Side-chain replacements in a minibinder against MOB-like protein phocein

The starting design was a 64-residue minibinder that sat with its first strand paired, backbone to backbone, against a loop of its target, MOB-like protein phocein. All structures and binding effects described here were computed, and none was measured.

Target sequence: WGRGLGLVSPTSPTTHPQDFYNWPDESFDEMDSTLAVQQYIQQNIRADCSNIDKILEPPEGQDEGVWKYEHLRQFCLELNGLAVKLQSECHPDTCTQMTATEQWIFLCAAHKTPKECPAIDYTRHTLDGAACLLNSNKYFPSSRVSIKESSVAKLGSVCRRIYRIFSHAYFHHRQIFDEYENETFLCHRFTKFVMKYNLMSKDNLIVPILEEEVQNSVSGESEA

Starting binder sequence: MKKIKVILDILDNTYHFIITREQLEKILKYIEENLDEFLAVARSKKPTDGSDPPPEWIKKILAQ

Computed backbone of the complex, before any changes:
């Protein structure tokens, strides 16, 4: 005996952000493990997501490779949120190619050979591929105190690919981009992150996120 | 002959081209027909982020 026929509660399904964030704080004293870096980053974001310099400042003694890895993992998690919002407007029949400006076409790397995918499919494939790489025990062992230099180099490739999601949203879905950015400061933080650690060339950072009068950007010429 | 700007990633490499649609189709066909050899070469070399000049194999394909 133990059937759950009464498990459905249609009146008030409440999944509030505060319920989600309570768990890390309550169990933090019990977590002195390899999860400490991830929890530290998430706590600083939760405290004030606009305080980018604080979020990007590593604690004393923190291995730089692990710090870069955990931030990139966090960016991929938050980019899933942007991807969900893009689904409401970025449709395969109207956004048939992944582009930043109309002049640059990005071919999807998630296939046996490079392929033209609709922008929303490119976005999903890119985030899934990044998650697969970052969860690879071969390149990023779960007991990591430090990360091999060759594995750190792969972070640059991921950064170049996931940045295209910001670029596409900014140039083609501007209202969605602006609403998500105003809520999260995600593109601001990512841009400062890749500049701080030289993970992307400035010429490829075509979203004018750090400049209030962003009229100097040359669209389509700096795509990588 | 209208040229398009194309960026593609293969493994850890980023390549960009300013080419016609016909030229893009030739590149994609070459990669499909020679995939194992192409991947072996791409793994054996230092990854490119797209700032380097186009590889010689591209120029050879486009000269055909």
């Amino acid at each position: 005996w133990g059937r759950g026929l009464g498990l459905v509660s249609p009146t008030s399904p409440t999944t509030h952000p505060q319920d989600f964030y309570n768990w890390p704080d309550e169990s933090f004293d019990e977590m002195d493990s390899t999860l400490a870096v991830q929890q530290y980053i998430q706590q600083n974001i939760r405290a004030d997501c606009s305080n980018i310099d604080k979020i990007l400042e590593p604690p004393e003694g923190q291995d730089e490779g692990v710090w870069k890895y955990e931030h990139l993992r966090q960016f991929c998690l938050e980019l899933n949120g942007l991807a969900v919002k893009l689904q409401s407007e970025c449709h395969p029949d109207t956004c048939t190619q992944m582009t930043a400006t109309e002049q640059w076409i990005f071919l999807c790397a998630a296939h046996k050979t490079p392929k033209e995918c609709p922008a929303i499919d490119y976005t999903r494939h890119t985030l899934d591929g990044a998650a697969c790489l970052l969860n690879s025990n071969k390149y990023f062992p779960s007991s990591r105190v430090s990360i091999k230099e060759s594995s750190v180099a792969k972070l640059g490739s991921v950064c170049r690919r996931i940045y295209r999601i910001f670029s596409h949203a900014y140039f083609h879905h501007r209202q969605i981009f602006d609403e998500y950015e105003n809520e999260t400061f995600l593109c601001h933080r990512f841009t400062k992150f890749v500049m701080k650690y030289n993970l992307m060339s400035k010429d490829n950072l075509i979203v004018p996120i750090l400049e209030e009068e962003v009229q100097n950007s040359v669209s389509g010429e700096s795509e990588a | 002959m209208k040229k398009i700007k194309v960026i593609l990633d293969i493994l850890d490499n980023t390549y960009h081209f300013i080419i016609t649609r016909e030229q893009l189709e030739k590149i994609l066909k070459y990669i499909e027909e020679n995939l194992d050899e192409f991947l072996a070469v791409a793994r054996s070399k230092k990854p490119t982020d797209g700032s380097d000049p186009p590889p010689e194999w591209i120029k050879k394909i486009l000269a055909q």

The binder's first strand ran along target residues Gln103 to Leu107. Binder Asp9 and Asp12 faced a positively charged helical patch formed by target Lys154, Arg160, Arg161 and Arg164, while the binder's first two helices met the target loop from Lys112 to Glu116. Each variant was made from the best design so far, called the baseline, and compared with it. All replacements were in the binder.

The first variant, p.Val6Leu/p.Ile7Met, altered the first strand, where Val6 touched target Leu107 and Ile7 lay against target Trp104 and Phe106. It was predicted to bind much more weakly, and no reliable pose emerged. Losing two beta-branched side chains, which favor strands, may have disturbed the backbone pairing.

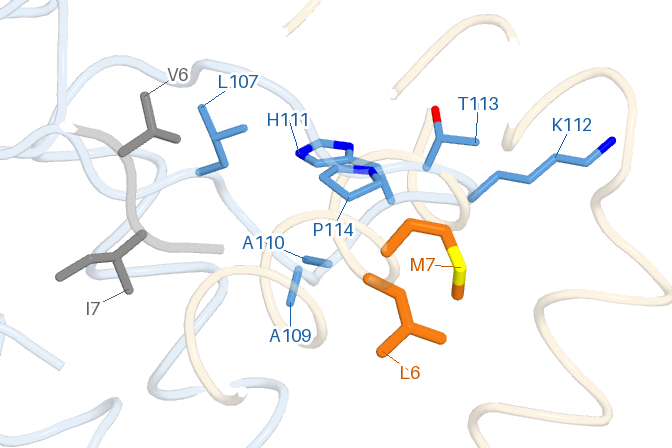
Binder p.Val6Leu/p.Ile7Met overlaid on the baseline pose near target Leu107 and Pro114, with old side chains gray, new ones orange and target residues blue. These views use one predicted model apiece and draw its polar contacts as dashes; the text follows the consensus of the predictions, so the two can differ.

In p.Asp49Leu, a loop aspartate resting against target Arg160 became leucine. Predicted binding was essentially unchanged, and the baseline stayed. Leu49 lay against target Asn198 and Leu199 instead, perhaps an even trade.

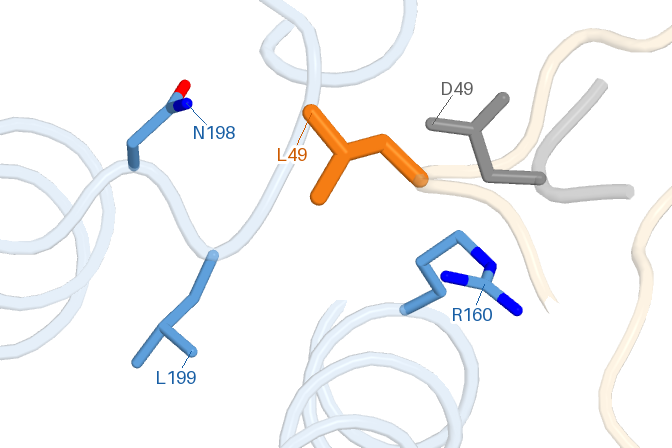
Binder p.Asp49Leu with target Arg160, Asn198 and Leu199, the old binder overlaid on the new pose.

The replacement p.Asp49Asn turned the same aspartate beside target Arg160 into its neutral amide. This variant was predicted to bind far more weakly and could not be placed with confidence. Asparagine may have given up the charge attraction without offering leucine's nonpolar surface in exchange.

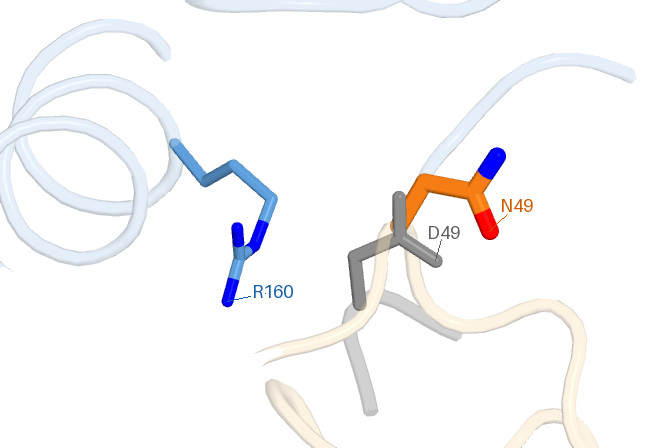
Binder p.Asp49Asn overlaid on the baseline pose beside target Arg160.

On the second helix, p.Leu35Glu replaced a leucine that touched target Lys112. The variant was predicted to bind more weakly, although Glu35 formed a salt bridge with that lysine and reached target Thr113. An exposed ion pair may not have repaid the contacts lost by binder Glu32 and Asp49.

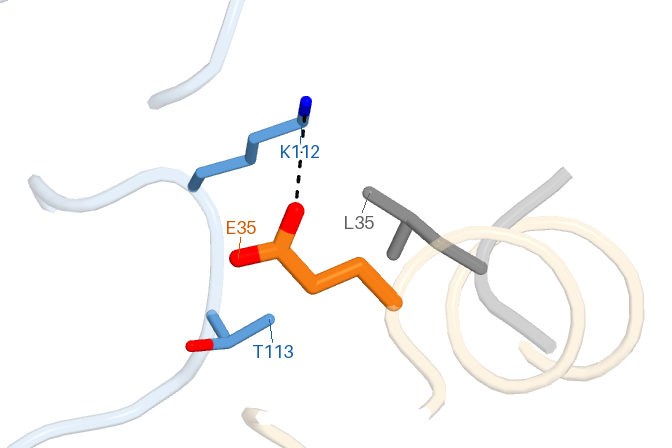
Binder p.Leu35Glu with target Lys112 and Thr113.

Next, p.Ile7Val shortened the side chain lying against target Trp104 and Phe106. This design was predicted to bind much more tightly and became the baseline. Val7 kept both aromatic contacts and the backbone hydrogen bonds to target Ile105 and Leu107, while binder Lys5 gained a hydrogen bond to target Gln103. A smaller, still beta-branched residue probably let the strand settle better.

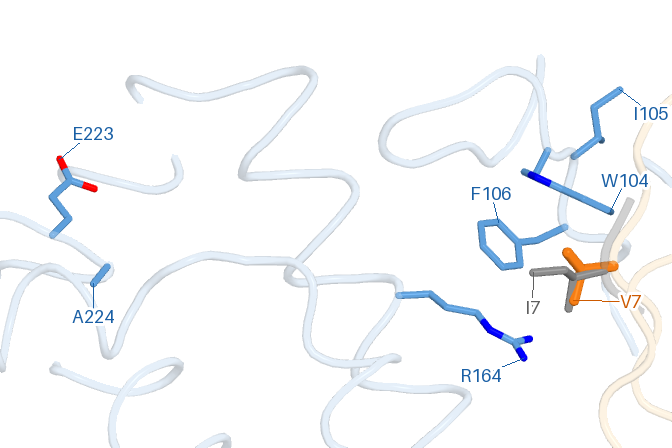
Binder p.Ile7Val with target Trp104, Ile105 and Phe106.

The variant p.Phe38Val/p.Asp49Leu changed a second-helix residue with no lasting target contact and the loop aspartate, which now made a backbone hydrogen bond with target Arg160. It was predicted to bind more tightly, and both replacements were carried forward. The pose shifted: Leu49 lay along target Asn198, Leu199, Met200 and Ser201, and binder Thr48 took up a backbone hydrogen bond with target Arg160. Val38 made no stable contact. Leucine's broader packing plausibly helped, but it had been neutral in the starting design, so neither replacement could take sole credit.

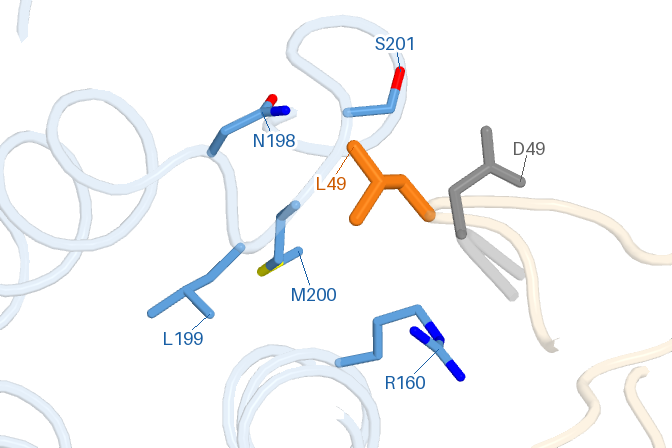
Binder p.Asp49Leu with target Arg160 and Asn198 to Ser201, the old binder overlaid on the new pose.

In p.Thr14Ser/p.Val38Ile, the second-strand threonine had been hydrogen-bonded to target Arg160, and the valine had no regular target partner. The pair was predicted to bind more weakly. Ser14 only grazed target Arg160 and Arg164, and Ile38 found no partner either. The more mobile serine may have held its hydroxyl less well, though its effect was not isolated.

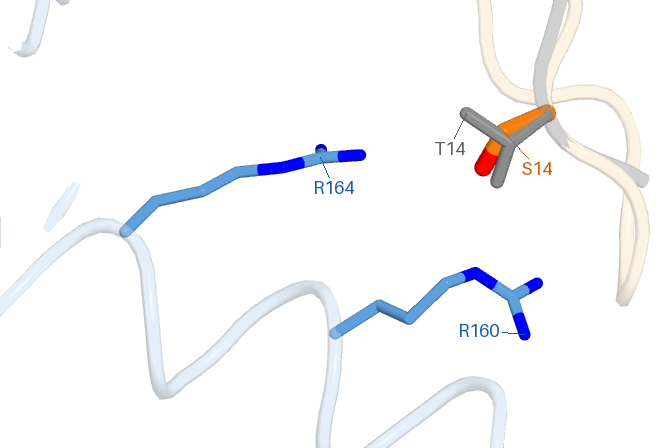
Binder p.Thr14Ser with target Arg160 and Arg164.

The replacements p.Asp9Val/p.Leu11Asp moved a negative charge along the chain. Asp9 had formed salt bridges with target Arg161 and Arg164, and Leu11, in the following loop, a backbone hydrogen bond with that same Arg161. Predicted binding weakened. Val9 touched target Ala109 and Asp11 paired with target Lys154, apparently a poor substitute for engaging the arginines.

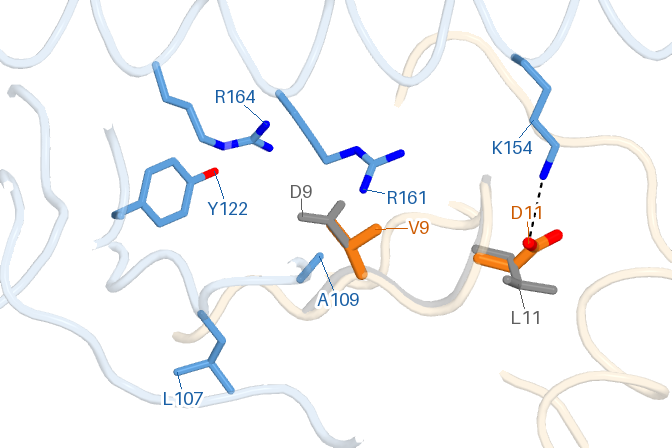
Binder p.Asp9Val/p.Leu11Asp with target Ala109, Lys154, Arg161 and Arg164.

With p.Val7Ser, a polar residue took the place against target Trp104 and Phe106. The result was predicted to bind much more weakly. Ser7 kept the backbone pairing, touched the phenylalanine and hydrogen-bonded to the tryptophan, suggesting that the missing ingredient was valine's nonpolar bulk or strand preference.

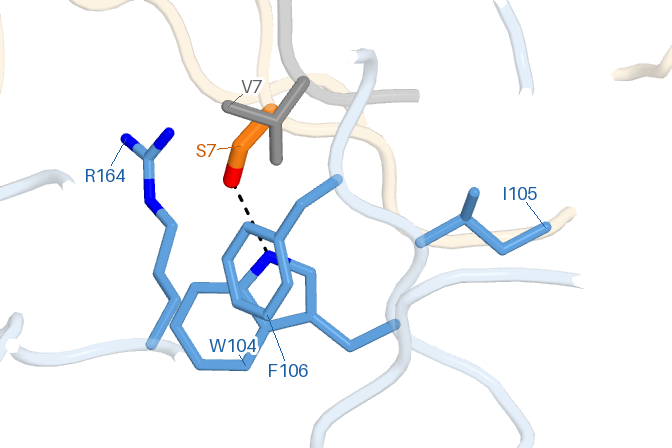
Binder p.Val7Ser with target Trp104, Ile105 and Phe106.

On the second strand, p.Ile18Val trimmed a residue that only brushed target Trp104. Predicted binding hardly moved, leaving the baseline in place. Val18 brushed the same ring, so the lost carbon had probably contributed little.

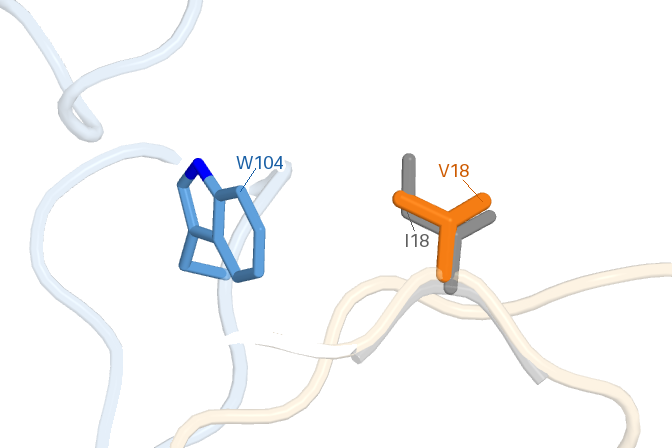
Binder p.Ile18Val with target Trp104.

The variant p.Lys5Ile replaced a first-strand lysine that hydrogen-bonded to target Gln103 and lay against target Trp104. It was predicted to bind far more weakly. Ile5 still touched both and paired through its backbone, but lysine's hydrogen bond was gone, which suggested a need for a long side chain with a polar tip.

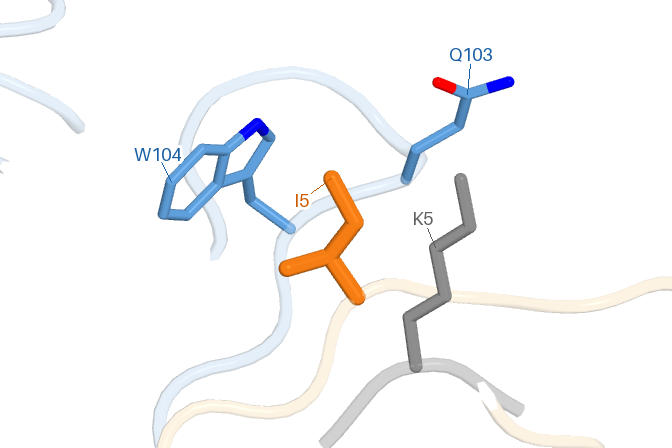
Binder p.Lys5Ile with target Gln103 and Trp104.

In the first helix, p.Leu24Ser changed a leucine that rested on target Leu107 in this baseline. Predicted binding fell sharply. Ser24 made no lasting target contact, and the loss of hydrophobic bulk may also have loosened the binder's own fold.

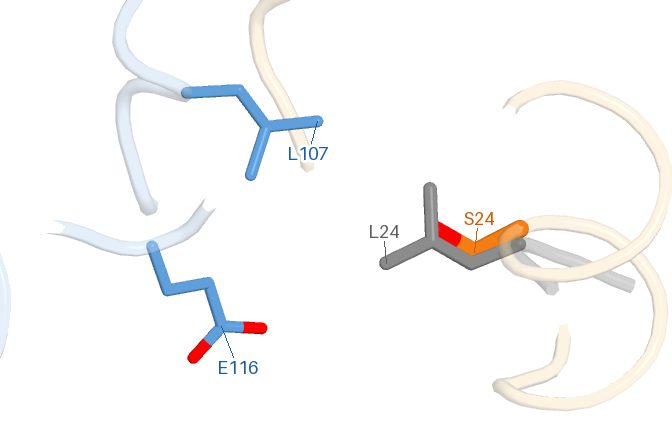
Binder p.Leu24Ser with target Leu107 and Glu116.

The replacement p.Asp12Asn neutralized a loop residue that had a salt bridge to target Lys154, a hydrogen bond to target Ser157 and a backbone hydrogen bond with target Arg160. The variant was predicted to bind much more weakly, with no dependable pose. Since the two side chains are similar in shape, the charge was probably what mattered.

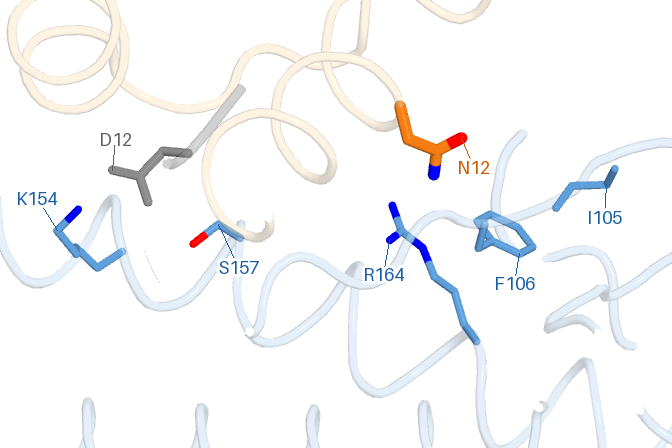
Binder p.Asp12Asn overlaid on the baseline pose near target Lys154, Ser157 and Arg164.

With p.Lys5Glu, the charge beside target Gln103 and Trp104 was reversed. This design was predicted to bind far more weakly. Glu5 hydrogen-bonded to the tryptophan but lost the glutamine. Taken with the isoleucine result, this implied that polarity was not enough, and that lysine's reach or positive amine counted.

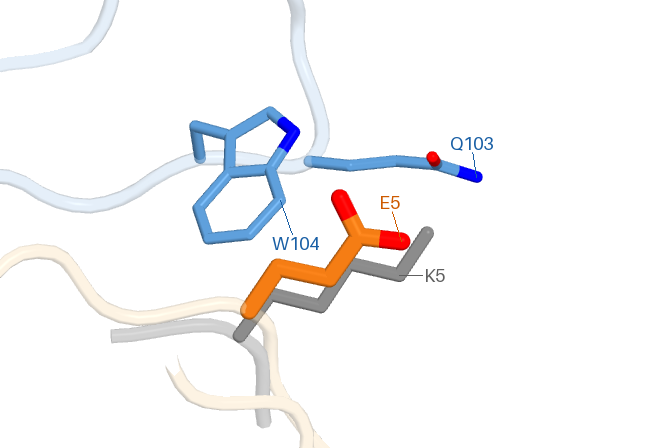
Binder p.Lys5Glu with target Gln103 and Trp104.

The variant p.Phe17Val removed a second-strand ring that made only glancing contact with target Trp104. It was predicted to bind about as tightly as the baseline and was not kept. Val17 remained marginal, and the contacts gained and lost elsewhere apparently balanced.

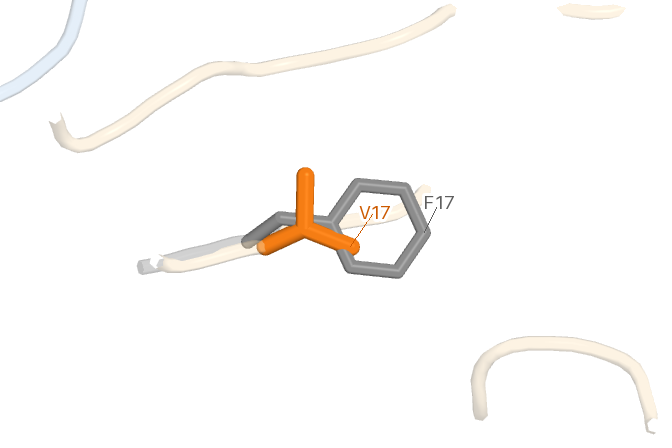
Binder p.Phe17Val, with no target residue near enough to be drawn.

In p.Leu28Ser/p.Glu32Leu, both on the first helix, Leu28 had lain against target Thr113 and Pro114, while Glu32 had skimmed that threonine. There was no appreciable change in predicted binding, and the baseline stood. Both new residues touched the threonine, so the added leucine may have offset the one removed.

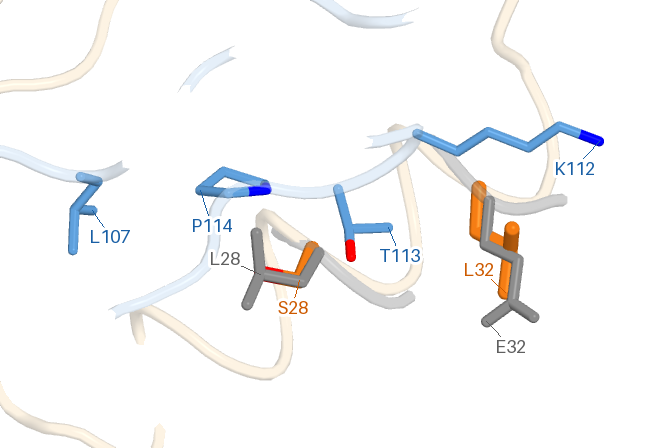
Binder p.Leu28Ser/p.Glu32Leu with target Lys112, Thr113 and Pro114.

Next, p.Leu11Glu put an acid at the loop position that shared a backbone hydrogen bond with target Arg161. Predicted binding stayed level, and leucine was retained. Glu11 kept the bond, consistent with an interaction that depended little on the side chain.

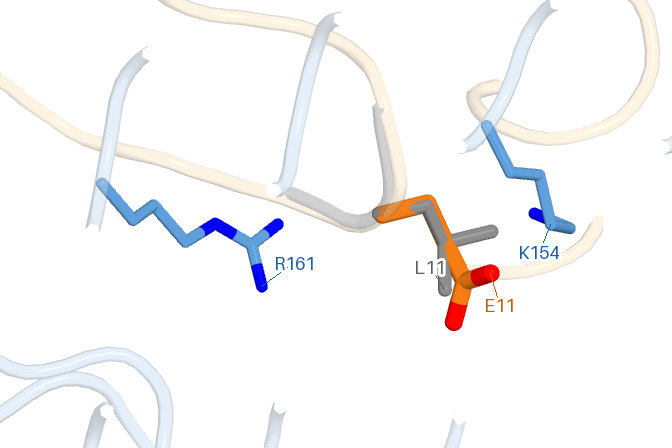
Binder p.Leu11Glu with target Lys154 and Arg161.

The variant p.Asp9Trp/p.Leu28Ser replaced the aspartate bridging target Arg161 and Arg164 and the leucine against target Thr113 and Pro114. It was predicted to bind much more weakly. Trp9 lay against target Arg160 and Arg161 without salt bridges, and Ser28 scarcely reached the target. The lost charge was the likelier cause, as Ser28 had been tolerated alongside Leu32, though neither replacement was tested alone.

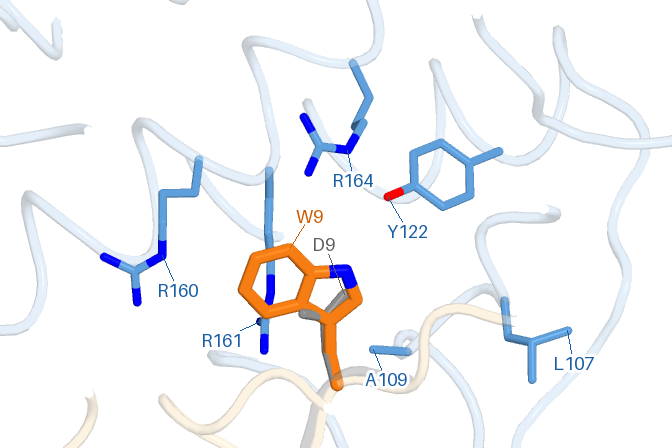
Binder p.Asp9Trp with target Arg160, Arg161 and Arg164.

The best design overall was p.Ile7Val/p.Phe38Val/p.Asp49Leu. It was predicted to bind much more tightly than the starting design, with a confidently modelled interface.

Final binder sequence: MKKIKVVLDILDNTYHFIITREQLEKILKYIEENLDEVLAVARSKKPTLGSDPPPEWIKKILAQ

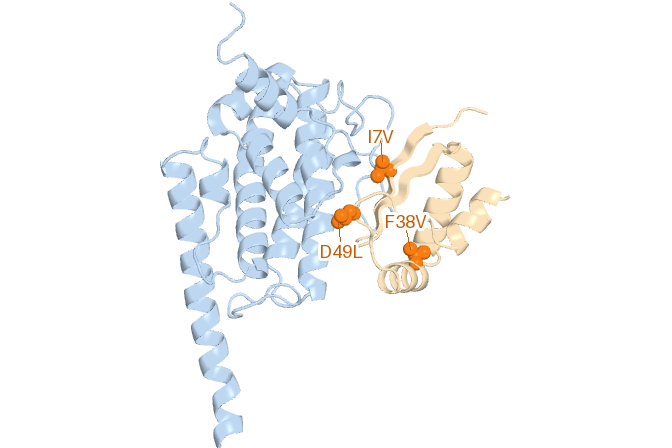
The final complex, with the target pale blue, the binder pale orange and side chains differing from the start as orange spheres.

Against this target, the predictions favored a binder strand paired with the target's Gln103 to Leu107 loop, carrying lysine at position 5 and a compact, nonpolar valine at position 7 against target Trp104 and Phe106. Facing the target's basic helix, they favored aspartates at binder positions 9 and 12 and, less certainly, threonine at 14. Leucine suited position 24, against target Leu107, and position 49, along target Asn198 to Ser201, when accompanied by binder Val7 and Val38. Binder positions 11, 17 and 18 tolerated the single replacements tried. The predictions argued against removing the charges at 9 and 12, putting serine at 7 or 24, or exchanging Lys5 for isoleucine or glutamate, even where a new hydrogen bond or salt bridge appeared in return.